User: The target is a DUF4276 family protein from Nostocales, possibly just one domain of it. Its sequence is: MGDEFEGLLYSNPQVFFAWFGESAVSILQAERNGFPSPEHINDNPLTAPSKRIHNSCDGYDKPLHGSLLAIDIGLDSIRQQCQHFNQWLLRLENIIT

The starting minibinder is: MKKILKKLMKSLSTEDLLTILFDFQEEIEEKYGGAEDINSDEFYEKNPDLIEEFKKSLEEKLQ

Co-folded model of the target and the binder:
Amino acid sequence: MGDEFEGLLYSNPQVFFAWFGESAVSILQAERNGFPSPEHINDNPLTAPSKRIHNSCDGYDKPLHGSLLAIDIGLDSIRQQCQHFNQWLLRLENIIT
Amino acid sequence: MKKILKKLMKSLSTEDLLTILFDFQEEIEEKYGGAEDINSDEFYEKNPDLIEEFKKSLEEKLQ
């Protein structure tokens, strides 16, 4: 799946409000609530996070908005919500070089 | 000298770190397919050049 980054954005759908408004946030929050974690959302290419965000967020542009939204969510919040991603970062942080 | 990657990763902005991490993940997928467990010590022990490339990417961004 090429949508792992955009799955992480489900760690806090509220940050989408400033860019895409209440309607987009409501849709994204409902989608987030339907899964145990943001990383579970990327389980089917027909319903992948990138497609969901493009469909609910008019004018969404991954290079522009993706980075800014991730900054607004914060790395600590993403790591708290995304267990596999956090474990990967912990692994890298603990490598002895 | 022990955990230099942790220090480098904590020194980058969230945007730069995420960019490097996803580029690194994509490189792993291209070189090894999707079958390797990137959360295992064995994977990184078998592939030390991969860690050196990752370290270099972090250092270049901090320059």

Where does it sit?

Advisor: On a mostly helical, largely hydrophobic surface. Binder helix 2 runs past target F5, L8, I71 and W88, while the other helices gather around target R91, L92, E93 and the tail ending at T97. All structures and outcomes here are computed predictions, with nothing measured in an assay.

User: Each step changes the binder and is compared with the baseline, the best design so far. Would M1E/E29H/F54M help or hurt? M1 grazes target T97, E29 has no lasting contact, and F54 rests on target L92.

Advisor: Hurt, and badly, by the prediction. M54 still meets target L92 and H29 reaches target M1, but E1 is free, and binder K2 and K3 lose their hydrogen bonds to target T97 and N94. A loosened binder N-terminus may be responsible.

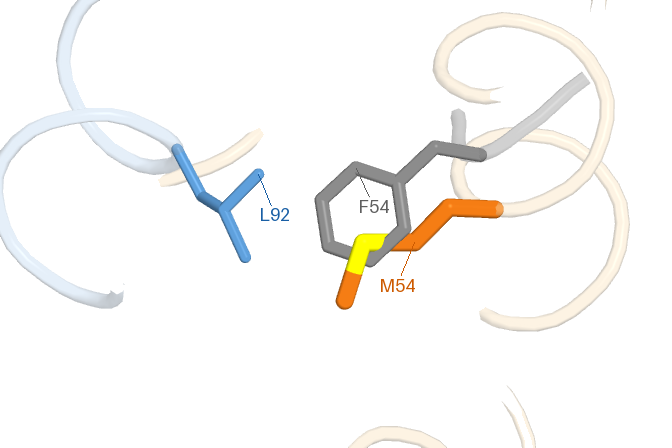
F54M beside target L92, with the old side chain gray, the new one orange and target residues blue. In every panel, a dashed line is a polar contact in that particular model; the text counts only contacts that most of the models share.

User: Assess whether K3R/N39Q/F54V damages binding. K3 hydrogen-bonds to target N94, N39 to target H84, W88 and R91, and F54 covers target L92.

Advisor: It does; predicted binding suffers greatly, and no reliable placement emerges. Three contacting residues change together, so the cause stays open.

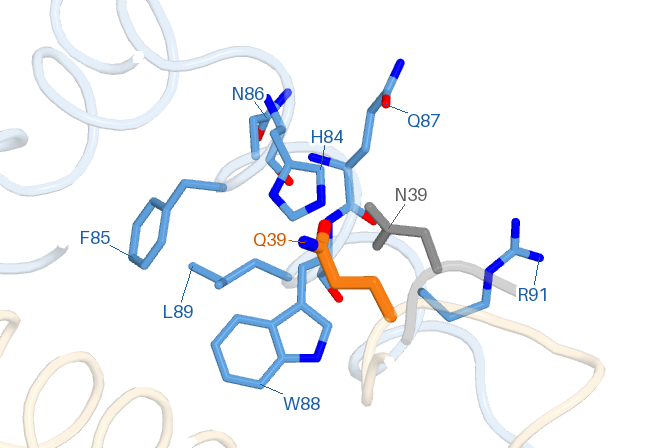
N39Q, overlaid on the baseline pose, near target H84, W88 and R91.

User: Does K6D/L18Y/E29M make the binder stickier? K6 lies against target E93, L18 skims target A70, L75 and F85, and E29 is free.

Advisor: No, much less sticky in the model. Y18 hydrogen-bonds to the backbone of target A70 and L75, M29 meets target M1, and D6 turns to target T97. The hydrogen bonds from binder K2 and K3 vanish again. Aspartate may be repelled by target E93, though that change isn't isolated.

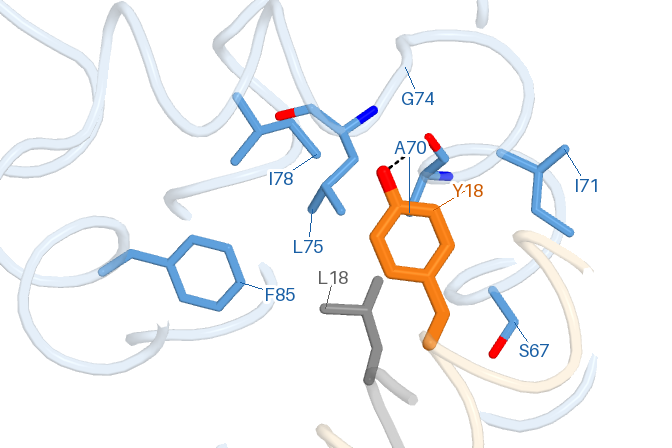
L18Y among target A70, I71 and L75.

User: Would K3E/L21V/F24Y help or hurt? K3 bonds to target N94, L21 touches target W88 and L89, and F24 touches target W88 and L92.

Advisor: Hurt severely, the prediction says, leaving no trustworthy arrangement. A shorter side chain and an added hydroxyl could both fit this hydrophobic patch poorly, and the charge reversal may contribute.

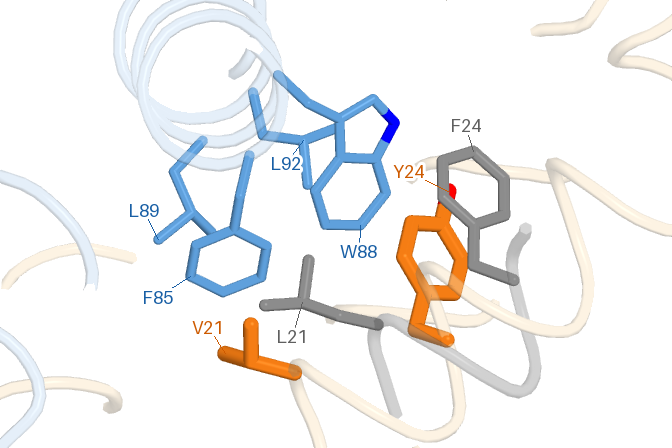
L21V and F24Y near target W88, L89 and L92.

User: Assess whether E15D/D41L/K55N damages binding. E15 meets target S67 and I71, D41 forms a salt bridge with target R91, and K55 has no regular partner.

Advisor: It does; modelled binding falls sharply and the binder's position becomes uncertain. Leucine cannot pair with the charge of target R91, which makes D41L a plausible suspect.

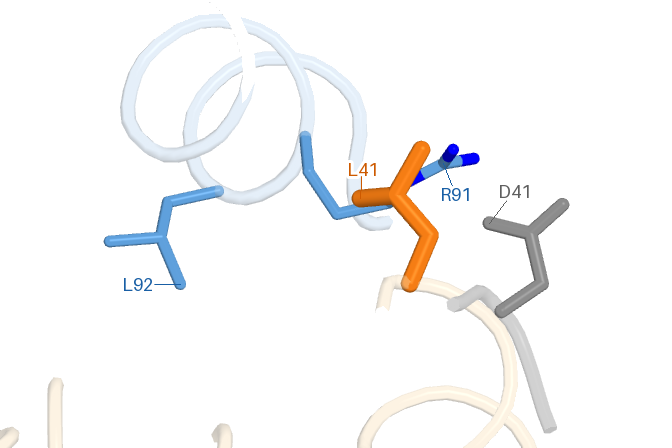
D41L, overlaid on the baseline pose, near target R91 and L92.

User: Does I4V/L21F/F24Y make it stickier? I4 touches target T97, while L21 and F24 both lean on target W88.

Advisor: No, it is predicted to be far less sticky, with no dependable complex. Position 21 may be sensitive to shape, but both of its replacements so far come with F24Y, so their effects can't be separated.

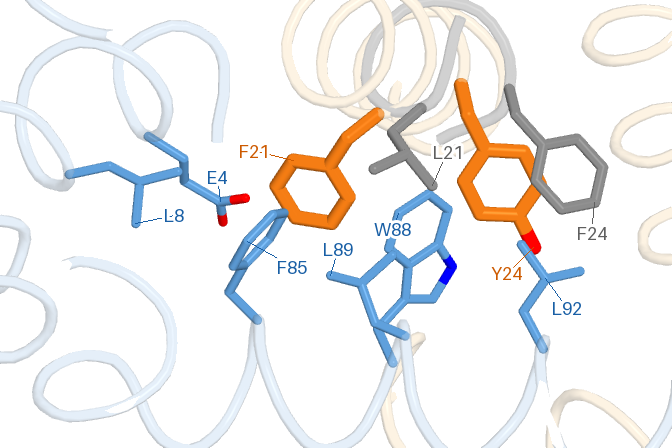
L21F and F24Y near target W88, L89 and L92.

User: Would K6R/F24L/Q25R help or hurt? K6 touches target E93, F24 covers target W88 and L92, and Q25 meets target W88 and hydrogen-bonds to target E4.

Advisor: Help, according to the prediction, and this becomes the baseline. R6 stays by target E93 and adds a hydrogen bond to target N94. L24 keeps both hydrophobic partners, and R25 lies against target F5 and W88. Arginine's reach and charge probably suit these surroundings, where acidic residues border hydrophobic ones, but the three changes share the credit.

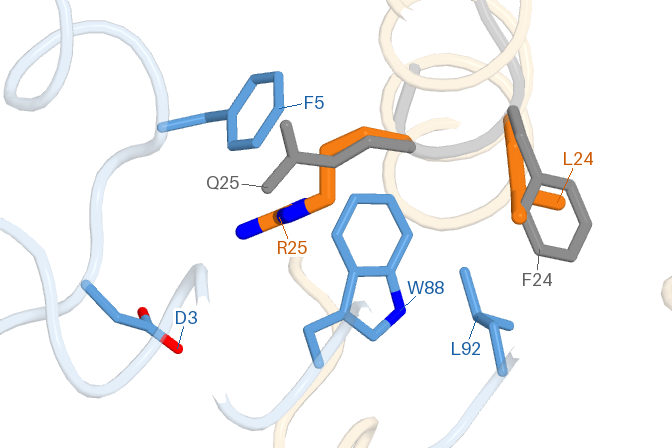
Q25R and F24L near target F5, W88 and L92, with the old binder overlaid on the new pose.

User: Assess whether T19I/N39A/F54I damages binding. T19 brushes target S67 and I71, N39 hydrogen-bonds to target H84, W88 and R91, and F54 rests on target L92.

Advisor: It does; computed binding suffers heavily and the binder shifts. I19 touches nothing consistently, A39 stays near target W88 without the hydrogen bonds, and I54 still meets target L92. Binder K3 and L5 let go of target N94 and I95. These contacts don't single out a culprit.

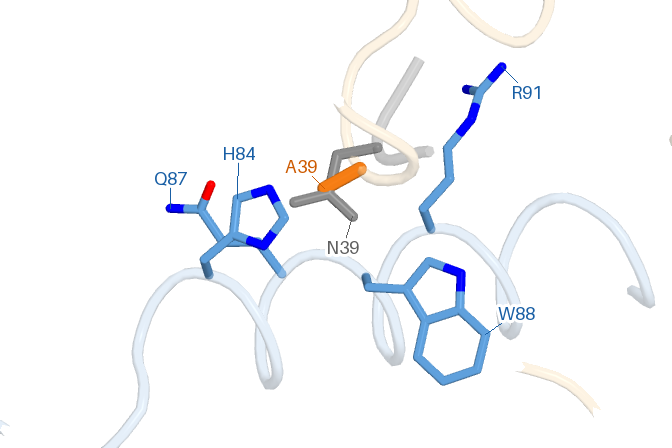
N39A beside target H84, Q87, W88 and R91.

User: Does F22L/E29K/E53T make it stickier? F22 spans target F5, G66, S67 and A70, E29 has a salt bridge to target K62, and E53 is free.

Advisor: Yes, stickier as modelled, so all three changes are carried forward. L22 keeps only target F5, K29 hovers by the acidic target D3 and E4, and T53 stays free. Binder L17 and L18 gain target L75 and I78, and R25 trades target F5 for L8. Perhaps the smaller leucine lets helix 2 settle better.

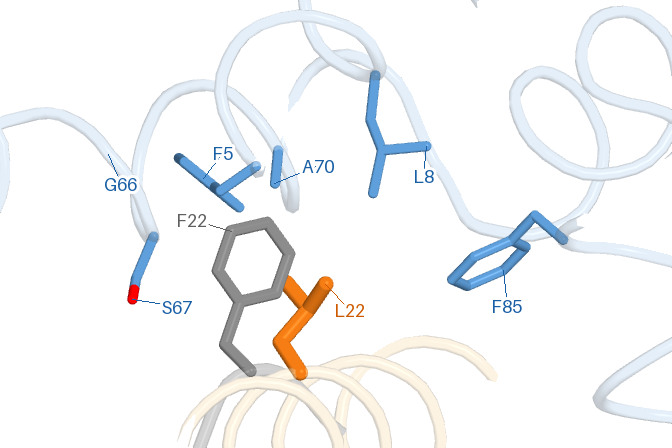
F22L near target F5, G66, S67 and A70.

User: Would L21K/E26Q/D41N help or hurt? L21 touches target W88 and L89, while E26 and D41 form salt bridges with target K62 and R91.

Advisor: Hurt a great deal; the prediction gives no credible placement. The step puts a charge into a hydrophobic patch and neutralizes both acids, any of which could be costly.

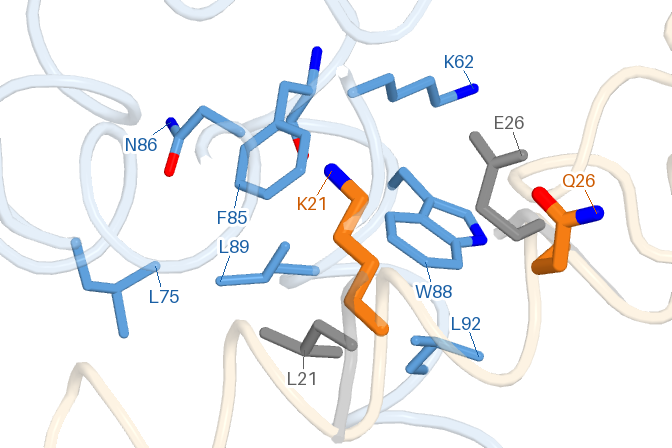
L21K and E26Q, overlaid on the baseline pose, near target K62, W88 and L89.

User: Assess whether R6S/L22I/Y44F damages binding. R6 meets target E93 and L22 meets target F5. Y44 hydrogen-bonds to target W88 and lies across target R91, L92 and I95.

Advisor: It does; predicted binding is far weaker. S6 and I22 keep their partners, with I22 adding target S67. F44 retains the ring contacts but has no hydroxyl to bond with target W88. That may matter, as may the loss of positive charge beside target E93.

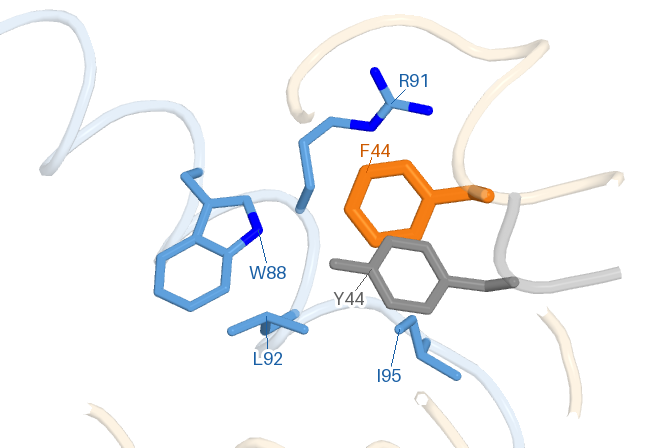
Y44F among target W88, R91, L92 and I95.

User: Does L22Y/L24M/I38P make it stickier? L22 touches target F5, L24 touches target W88 and L92, and I38 leans on target W88.

Advisor: No, the model makes it much less sticky. Y22 adds a hydrogen bond to target K62 and M24 keeps both partners, but P38 only skims target W88 and R91. Binder L17 and L18 leave target L75. A bulky ring at 22 may unseat that part of the helix, and proline may distort the loop.

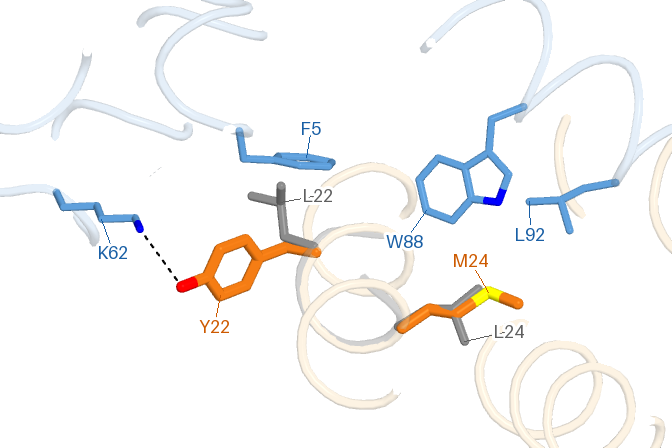
L22Y and L24M near target F5, K62, W88 and L92, with the old binder overlaid on the new pose.

User: Would I4Q/L22P/L24G help or hurt? I4 grazes target T97, L22 meets target F5, and L24 meets target W88 and L92.

Advisor: Hurt, by a wide predicted margin, and the binder moves. P22 touches target F5, L8 and F85, but Q4 and G24 hold nothing, and binder L5 and M9 lose target I95 and L92. Proline and glycine both tend to destabilize helices, so helix 2 probably suffers.

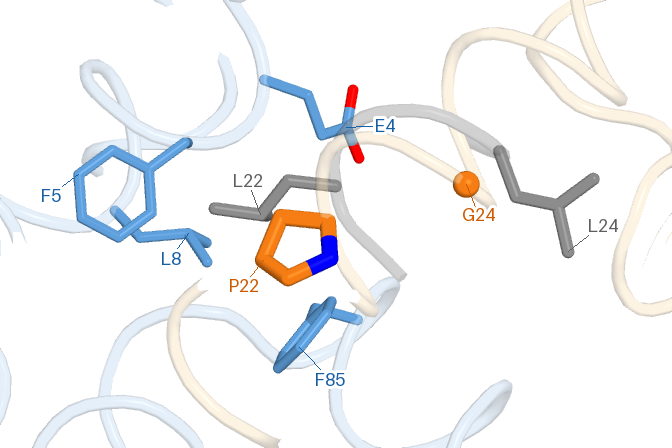
L22P and L24G near target F5, L8 and F85, with the old binder overlaid on the new pose.

User: Assess whether K2W/R6A/L21W damages binding. K2 has a backbone hydrogen bond with target T97, R6 touches target E93, and L21 sits against target W88 and L89.

Advisor: It does; expected binding drops steeply as the binder repositions. W2 and A6 land on target L92, while W21 leaves target L89 and lies against target H84, F85 and W88. Tryptophan may be too large for leucine's place, so its new contacts could simply reflect displacement.

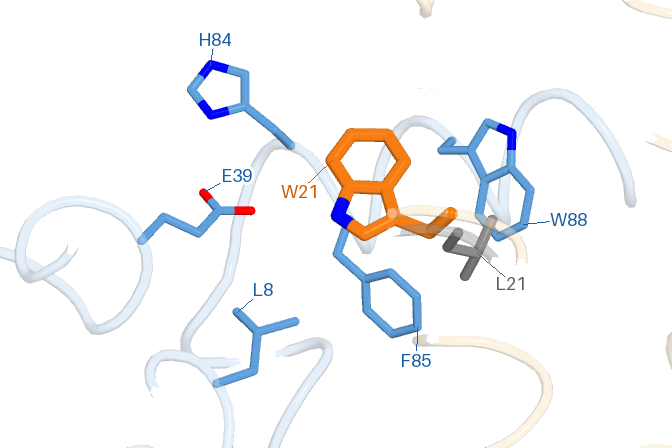
L21W near target H84, F85 and W88, with the old binder overlaid on the new pose.

User: Does K10R/E15I/F54T make it stickier? K10 brushes target E93, E15 touches target I71, and F54 covers target L92.

Advisor: No, far less sticky in the prediction. The binder slides, I15 moves to target F5 and S67, and R10 and T54 lack lasting partners. Small, polar threonine probably cannot cover target L92 as phenylalanine does, and binder M9 loses that contact too.

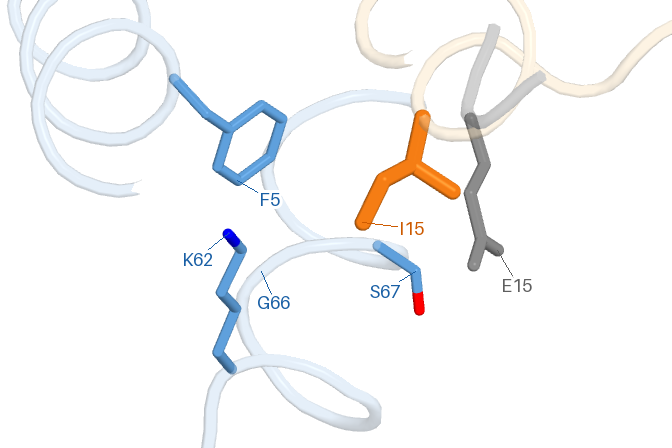
E15I near target F5 and S67, with the old binder overlaid on the new pose.

User: Would L24M/N39Y/I51E help or hurt? L24 touches target W88 and L92, N39 hydrogen-bonds to target W88 and R91, and I51 rests on target I95.

Advisor: Hurt, with a large computed loss and an altered pose. Y39 contacts target H84, Q87 and W88, but M24 hardly reaches its partners and E51 leaves target I95, as does binder L5. A charge is likely unwelcome at that hydrophobic spot, and tyrosine may crowd the loop.

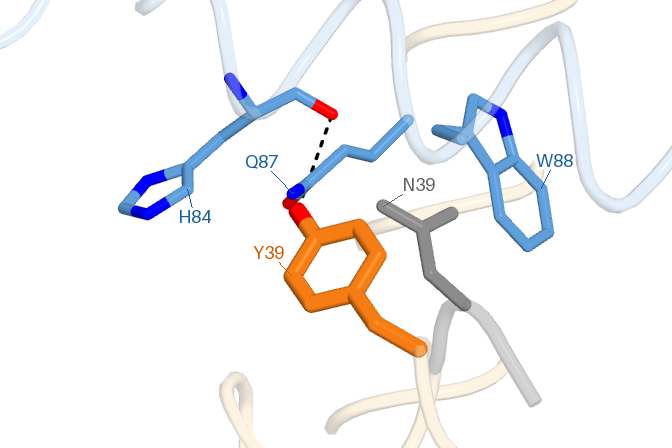
N39Y near target H84, Q87 and W88, with the old binder overlaid on the new pose.

User: Assess whether E15D/A35S/N39A damages binding. E15 touches target I71, A35 is free, and N39 hydrogen-bonds to target W88 and R91.

Advisor: It doesn't; predicted binding improves, and this is the new baseline. D15 keeps target I71, S35 stays free, and A39 nestles against target Q87 and W88. Binder D37 gains a hydrogen bond to target H84, perhaps because the loop sits closer. E15D and N39A each appear earlier in losing combinations, so a loss doesn't condemn every change in it.

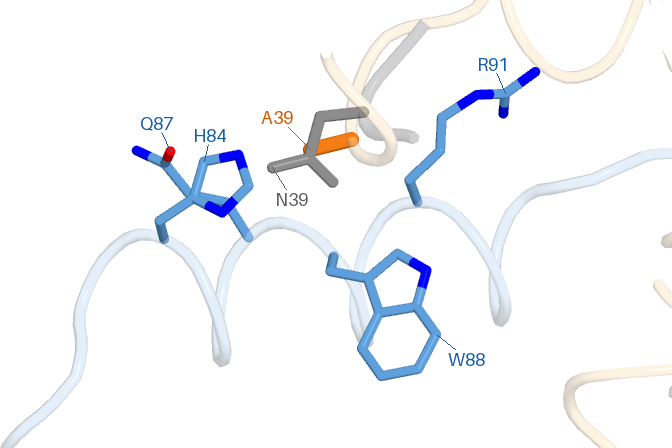
N39A next to target H84, Q87, W88 and R91.

User: Does K10A/I51V/F54R make it stickier? K10 now forms a salt bridge with target E93, while I51 and F54 cover target I95 and L92.

Advisor: No, it is predicted to be much less sticky, and its placement is unreliable. Removing the salt bridge, shortening one hydrophobic side chain and charging another could each contribute.

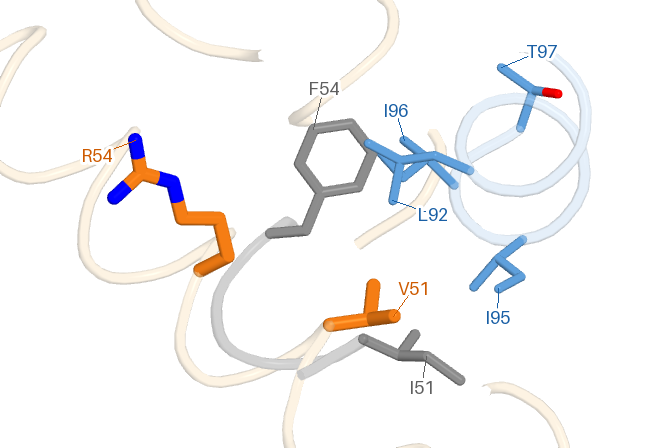
I51V and F54R near target L92 and I95.

User: Which design comes out best?

Advisor: The one carrying K6R/E15D/F22L/F24L/Q25R/E29K/A35S/N39A/E53T, with a confidently modelled interface and far better predicted binding than the start: MKKILRKLMKSLSTDDLLTILLDLREEIKEKYGGSEDIASDEFYEKNPDLIETFKKSLEEKLQ

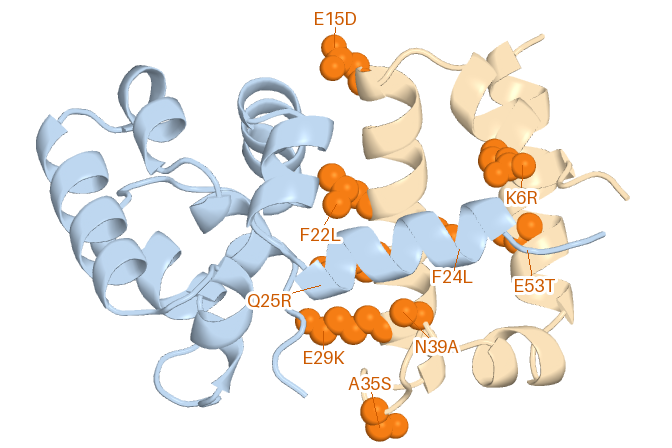
The whole final complex, with the target pale blue, the binder pale orange and side chains that differ from the start as orange spheres.

User: What does this target want from a binder?

Advisor: The predictions favor hydrophobic cover for target W88, L89, L92 and I95, supplied by binder L5, M9, L21, L24, I38, Y44, I51 and F54. Every step replacing L21 or F54 fares far worse, though always with other changes present. Along helix 2, they favor leucines at 17 and 18 for target L75, leucine at 22 for target F5, and arginine at 25 reaching target D3, L8, F85 and W88. Alanine suffices at 39.

Around that core, they favor complementary charges: binder R6 and K10 by target E93, E26 by target K62, and D41 by target R91. Hydrogen bonds run from binder K3, D37 and Y44 to target N94, H84 and W88.

The combinations to avoid put charges at 21, 51 or 54, large rings at 21, or proline and glycine in helix 2, or remove the acid at 41 or the hydroxyl at 44.